# Nanobody design review: an ArsR/SmtB family metalloregulator

The target was a bacterial metalloregulator, a transcription factor of the ArsR/SmtB family.

Target sequence: MQNEIQLFKALSDSTRLRMLLLLLNNGELCVCDLMGSLDIPQSTASRHLALLRNAGLVDGERHGTWMYYRLVENQTLGSTLLAGVKQHCSGLETAIKDQQRCLEFLRSKNSSPCRIENNRQEQ

Starting nanobody, numbered sequentially along the chain: EVQLVESGGGVVQPGGSLRLSCAASGFIDPPLSMYWYRQAAGIERELIASIRRLGNTYYVDSVKGRFTISRDNSENTMYLQMNSLRAEDTGLYYCAALIRVDDVRPAKYWGQGTLVTVSS

Predicted complex (target, then binder):
């Protein structure tokens, strides 16, 4: 039961739901994409991504010096809950505005998606 | 069913050029992102370039300025133009794509790989 409770706790946050919706819509995003889309500092974005990763909802992959995040692909309780989140939350004004900001942010940047902090920060 | 088919690999001399292609099929919406990975003998597969549906690109430092990724969304084909090839570019080149088929969640799909050999 602990894994299931951890999963529900990870979903019980506005910022994390917004991140999950952005990942559902866009596939793969780096921390800077999430920062720009949600207008949050890097430390906030990194903390929420760690909580989502620890809950088994997101996975990270290093692309050179940058860390990219995407939803975990397996068929689990997480997949079922994310389908419900998409169905019931994608039409909310906040979700629509977040997606619009994300697309604007992605179009405005070139090949430098994220800035690296020095070796004390999330990679 | 989703299929990714690479082509364009071969043998080339140092300083030469090759163009790799990856054709994607078996989906309703175009891939969200497409990727080239490279695997040299005895080494883990590494991402070398990627391109989003919106056209944003990424390159690792070792290929930046020499390799150019592009995609044609109307044909769902991605290309990798490789110029100024070096011996260390030798390896198996894999296409990958982030695709939504029947699910609310996108999944990553892989091609079989195409061999590039740079020999002096």

Every structure and binding effect described here was predicted by computation rather than measured.

## Contacts around target Glu61 and Glu28

The first round changed binder lysine 108 to glutamine in CDR3, a swap expected to reduce affinity. Lys108 had formed a salt bridge with target Glu61 and a hydrogen bond from its backbone to target Glu73. The variant could not be placed reliably, but the result suggested that the positive charge was useful despite the like charge of target Arg70 nearby.

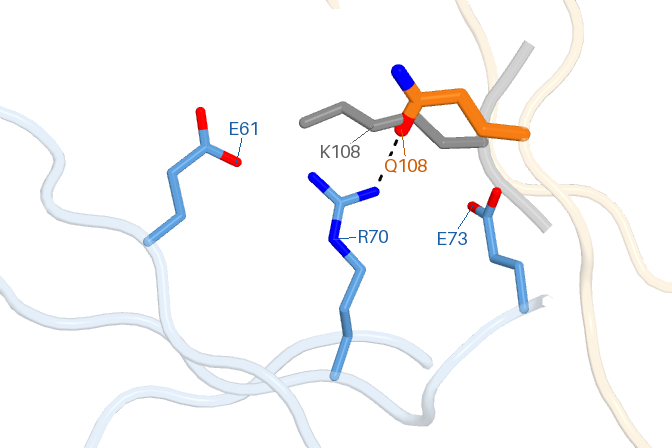
Lysine 108 to glutamine, with the old side chain in gray, the new one in orange, and target Glu61, Arg70 and Glu73 in blue. Throughout, dashed lines are the polar contacts of just the one model drawn; the discussion ignores those that don't recur across predictions.

In CDR1, leucine 32 to glutamine was predicted to be deleterious. Leu32 had only grazed target Asn25, Asn26 and Gly27, and the variant's position was uncertain, so the contacts did not explain the loss.

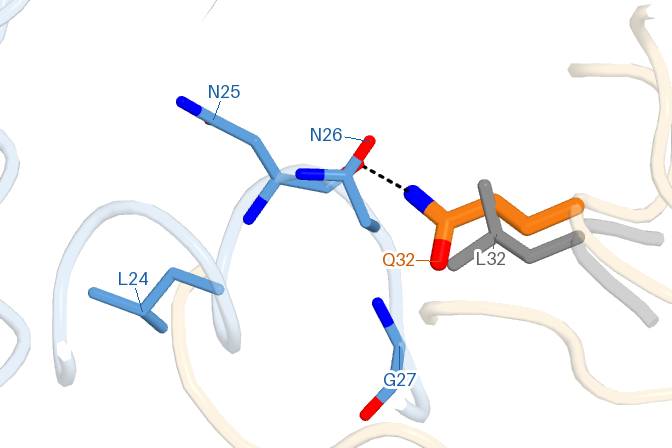
Leucine 32 to glutamine, beside target Leu24, Asn25, Asn26 and Gly27.

Changing binder lysine 108 to tyrosine was predicted to destabilize the complex severely. No dependable binding geometry emerged. Like glutamine, tyrosine could not keep the salt bridge to target Glu61, and its bulky ring may have added to the cost.

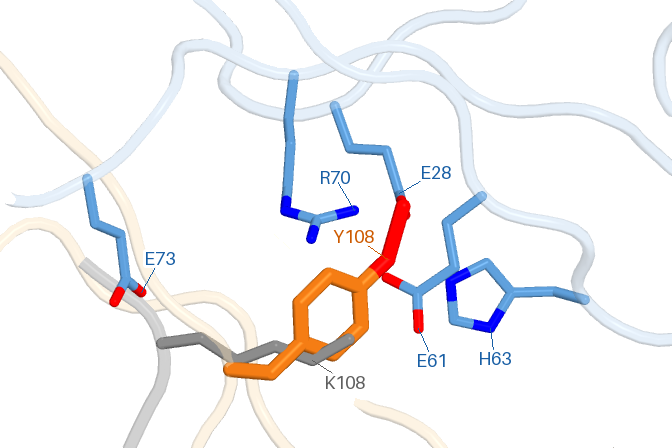
Lysine 108 to tyrosine, among target Glu28, Glu61, His63, Arg70 and Glu73.

The CDR3 swap of leucine 98 to glutamine was expected to reduce affinity sharply. Leu98 had rested against target Gly27 and Glu28. The variant's contacts were unresolved, but a polar amide may have been a poor substitute in a spot suited to hydrocarbon packing.

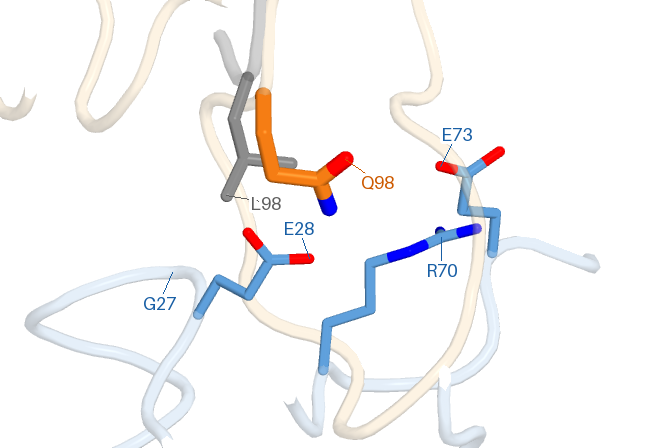
Leucine 98 to glutamine, overlaid on the earlier design's pose, with target Gly27, Glu28, Arg70 and Glu73.

Tyrosine 35 to phenylalanine, in CDR1, was predicted to be damaging. Tyr35 had both leaned on target Glu28 and hydrogen-bonded to it. Phenylalanine lacks only the hydroxyl, which pointed to that bond as the likely loss, although the variant had no reliable placement. The starting sequence remained the working design.

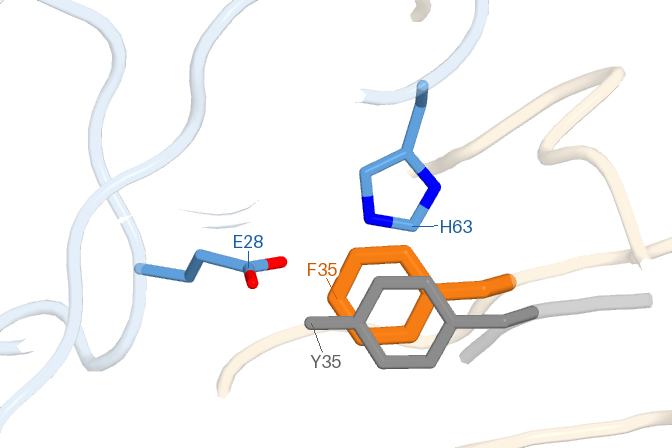
Tyrosine 35 to phenylalanine, near target Glu28 and His63.

## The target's Leu24 to Glu28 stretch and Glu73

Proline 106 to isoleucine, in CDR3, was expected to enhance affinity and entered the working design. Proline had only brushed target Gly27 and Glu73, whereas isoleucine settled against target Leu24, a plausible hydrophobic gain. Binder Asp103 also acquired a salt bridge to target Lys86, while binder Arg105 lost its packing against target Glu73 and its hydrogen bonds to the backbone of Val72 and Glu73. Removing the rigid proline may therefore have let the loop rearrange.

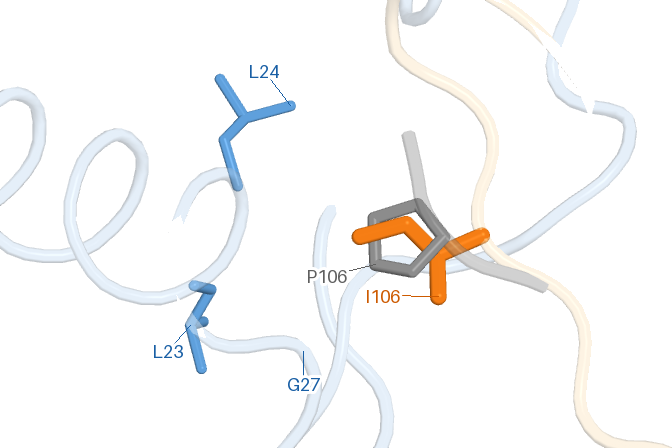
Proline 106 to isoleucine, beside target Leu23, Leu24 and Gly27.

The next round changed binder tyrosine 35 to histidine, which was predicted to be strongly deleterious. The shorter histidine scarcely reached target Glu28, and the hydrogen bond disappeared, although binder Asn56 picked up contact with target Leu106. Together with the phenylalanine result, this suggested that the position needed a hydrogen-bond donor with tyrosine's reach.

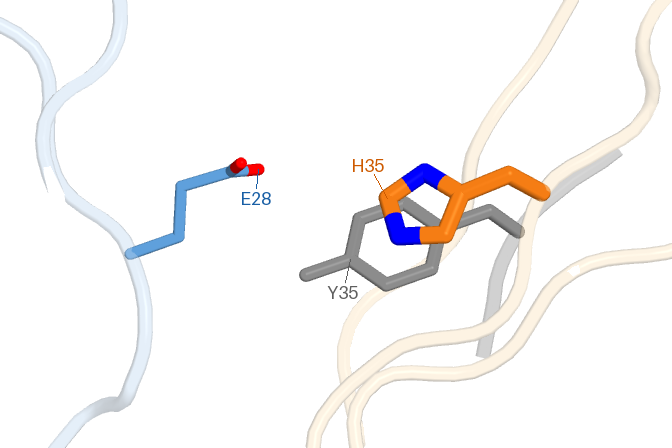
Tyrosine 35 to histidine, with target Glu28.

Binder leucine 98 to threonine was predicted to be highly damaging. The variant could not be positioned with confidence. Being shorter and more polar than leucine, threonine probably could not reproduce the packing against target Gly27 and Glu28.

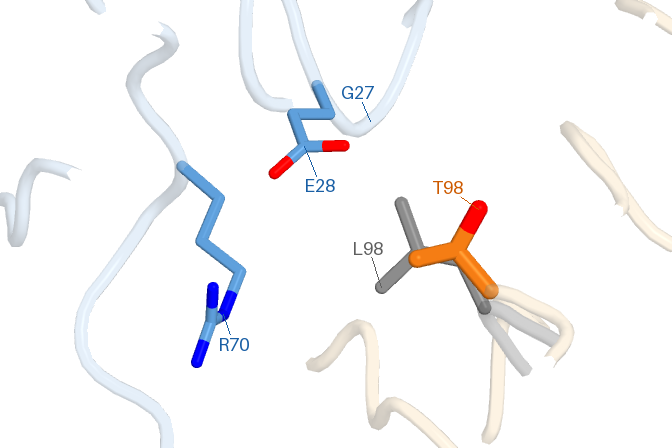
Leucine 98 to threonine, near target Gly27, Glu28 and Arg70.

Alanine 107 to arginine, in CDR3, was predicted to stabilize the complex and was carried forward. Alanine had made only glancing contact with target Glu73. Arginine lay against that residue and formed a salt bridge with it, so both length and charge plausibly helped. Binder Asn56 also gained packing against target Leu106.

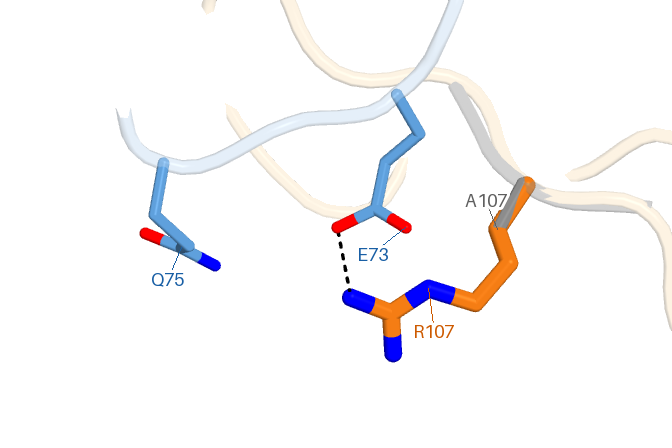
Alanine 107 to arginine, beside target Glu73 and Gln75.

Back in CDR1, leucine 32 to phenylalanine was predicted to be beneficial and joined the working design. Where leucine had skimmed the surface, the ring rested on target Asn26 and Gly27. Glycine leaves its backbone accessible, which may have suited a flat aromatic face better than leucine or glutamine. Binder Ser33 gained a hydrogen bond to target Glu28, and binder Leu54 replaced Asn56 in packing against target Leu106.

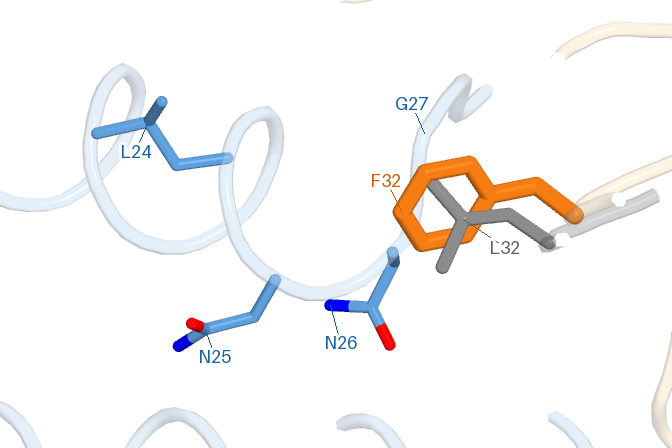
Leucine 32 to phenylalanine, alongside target Leu24, Asn25, Asn26 and Gly27.

## The CDR2 and CDR3 surfaces

Arginine 52 to isoleucine, in CDR2, was predicted to be neutral and was not kept. Arg52 had hydrogen-bonded to the target backbone at Asn26 and Glu28, whereas isoleucine made no persistent contact. Binder Asp103 and Val104 gained packing against target Lys86. Either that compensated, or the arginine's bonds had contributed little.

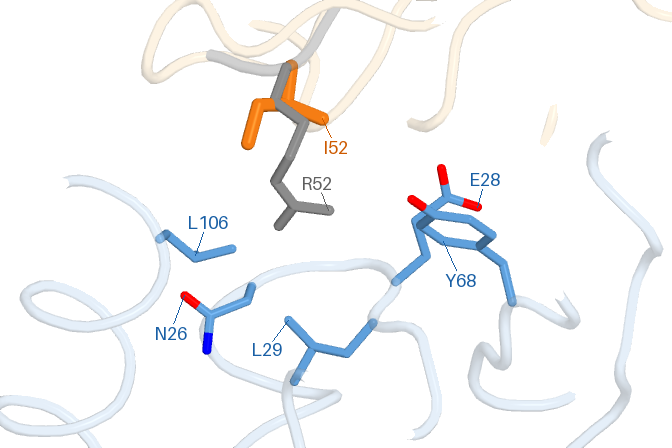
Arginine 52 to isoleucine, with target Asn26, Glu28, Leu29, Tyr68 and Leu106.

Changing binder isoleucine 106 to valine was expected to reduce affinity. Valine gave up the packing against target Leu24 and only skirted Gly27, Arg70, Leu71 and Glu73. Binder Arg52 also came near the like charge of target Lys109. Since valine was no proline either, the comparison suggested that isoleucine's reach mattered beyond any freeing of the backbone.

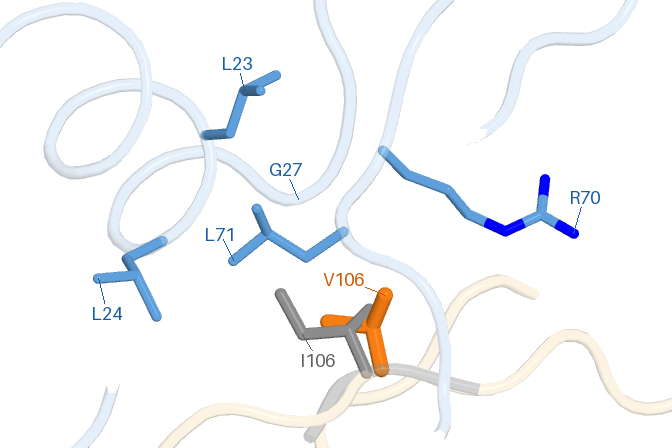
Isoleucine 106 to valine, among target Leu23, Leu24, Gly27, Arg70 and Leu71.

Binder leucine 98 to threonine, tried on the updated working design, was predicted to destabilize the complex greatly. Leucine had nestled against target Gly27, Glu28 and Arg70, but threonine kept only a faint contact with Arg70. The hydrogen bond from binder Ser33 to target Glu28 vanished too, suggesting that Leu98 also supported neighboring interactions.

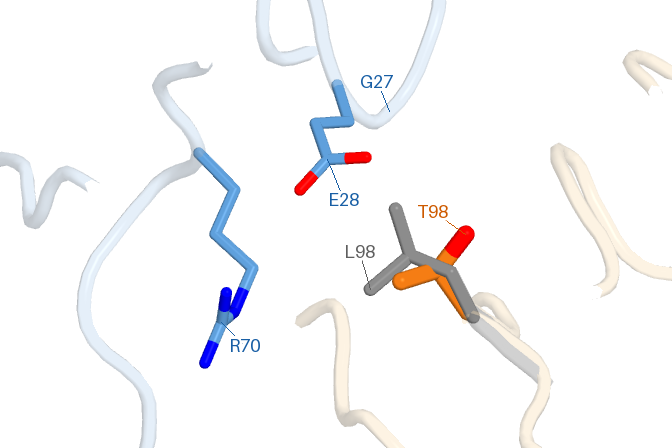
Leucine 98 to threonine, shown with target Gly27, Glu28 and Arg70.

Binder arginine 107 to lysine was predicted to be tolerated, with no clear change, so arginine stayed. Lysine retained the packing against target Glu73 without the salt bridge, and binder Asp103 gained packing against target Lys86. A long, positive side chain may thus have been enough, even without that particular bridge.

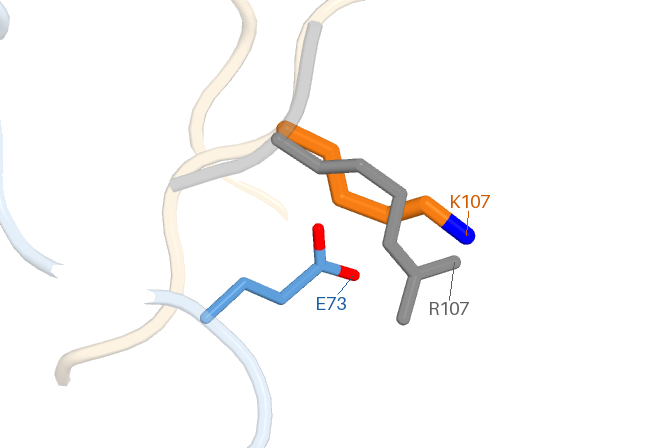
Arginine 107 to lysine, beside target Glu73.

Threonine 57 to tryptophan, in CDR2, was expected to leave affinity essentially unchanged and was not adopted. Threonine had hardly met target Asn110 and Ser111. Trp57 lay against both and hydrogen-bonded to the backbone of Asn110, including through its own backbone, while binder Asn56 gained a bond to the backbone of target Lys109. The contacts did not explain why this richer interface brought no predicted benefit.

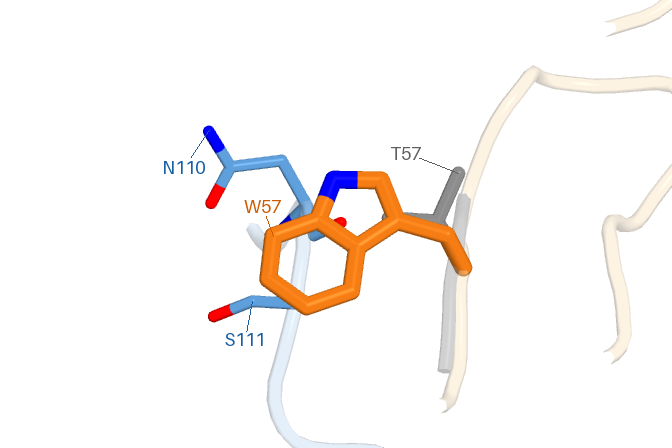
Threonine 57 to tryptophan, near target Asn110 and Ser111.

In CDR3, valine 104 to tyrosine was predicted to be deleterious. Valine had fitted among target Leu24, Ser79, Leu82 and Ala83, while tyrosine packed against only Ser79 and Ala83. The backbone of binder Asp103 lost its hydrogen bond to target Lys86, and binder Arg52 approached the like charge of target Lys109. The large ring probably could not settle between the target's leucines as compact valine had.

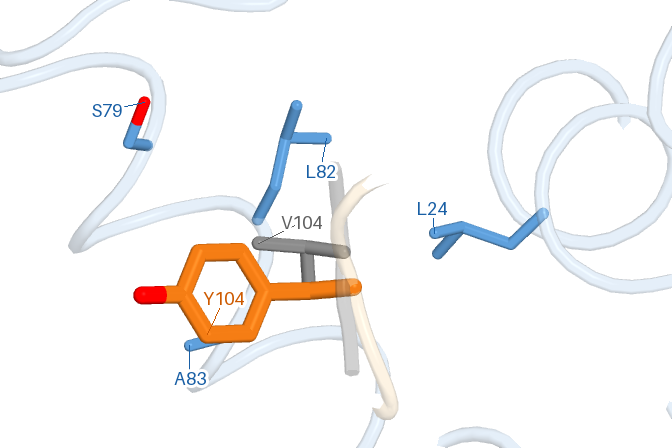
Valine 104 to tyrosine, with target Leu24, Ser79, Leu82 and Ala83.

## The whole interface

The best design combined proline 106 to isoleucine, alanine 107 to arginine and leucine 32 to phenylalanine. Together these swaps were expected to enhance affinity greatly over the start, and the interface was modelled with confidence.

Final sequence: EVQLVESGGGVVQPGGSLRLSCAASGFIDPPFSMYWYRQAAGIERELIASIRRLGNTYYVDSVKGRFTISRDNSENTMYLQMNSLRAEDTGLYYCAALIRVDDVRIRKYWGQGTLVTVSS

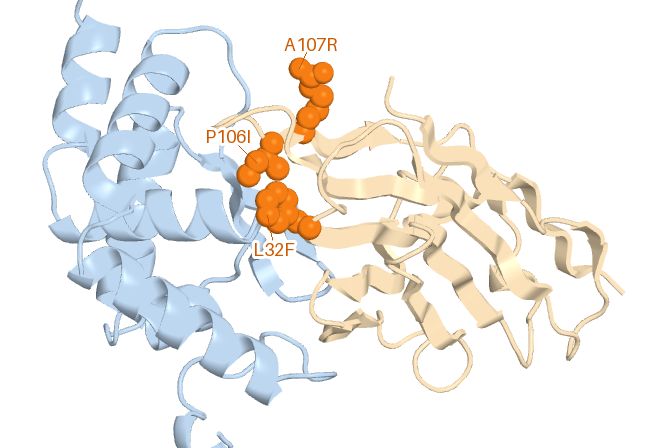
The whole final complex, with the target in pale blue, the binder in pale orange and the side chains that differ from the start as orange spheres.

The predictions favored a binder with well-fitted hydrophobic side chains: Leu98 against target Gly27, Glu28 and Arg70, aromatic Phe32 over target Asn26 and Gly27, Ile106 reaching target Leu24, and compact Val104 beside target Leu24 and Leu82. Among the binder's polar residues, they favored the Tyr35 hydroxyl for target Glu28, positive Lys108 for target Glu61, and arginine or lysine at 107 for target Glu73. Binder positions 52 and 57 each tolerated the one swap tried, while the framework contacts from Tyr37 and Leu47 went untested.

The binder changes to avoid, by these predictions, were polar replacements at 98, phenylalanine or histidine at 35, uncharged residues at 108, glutamine at 32, a shorter side chain at 106 and a bulky ring at 104.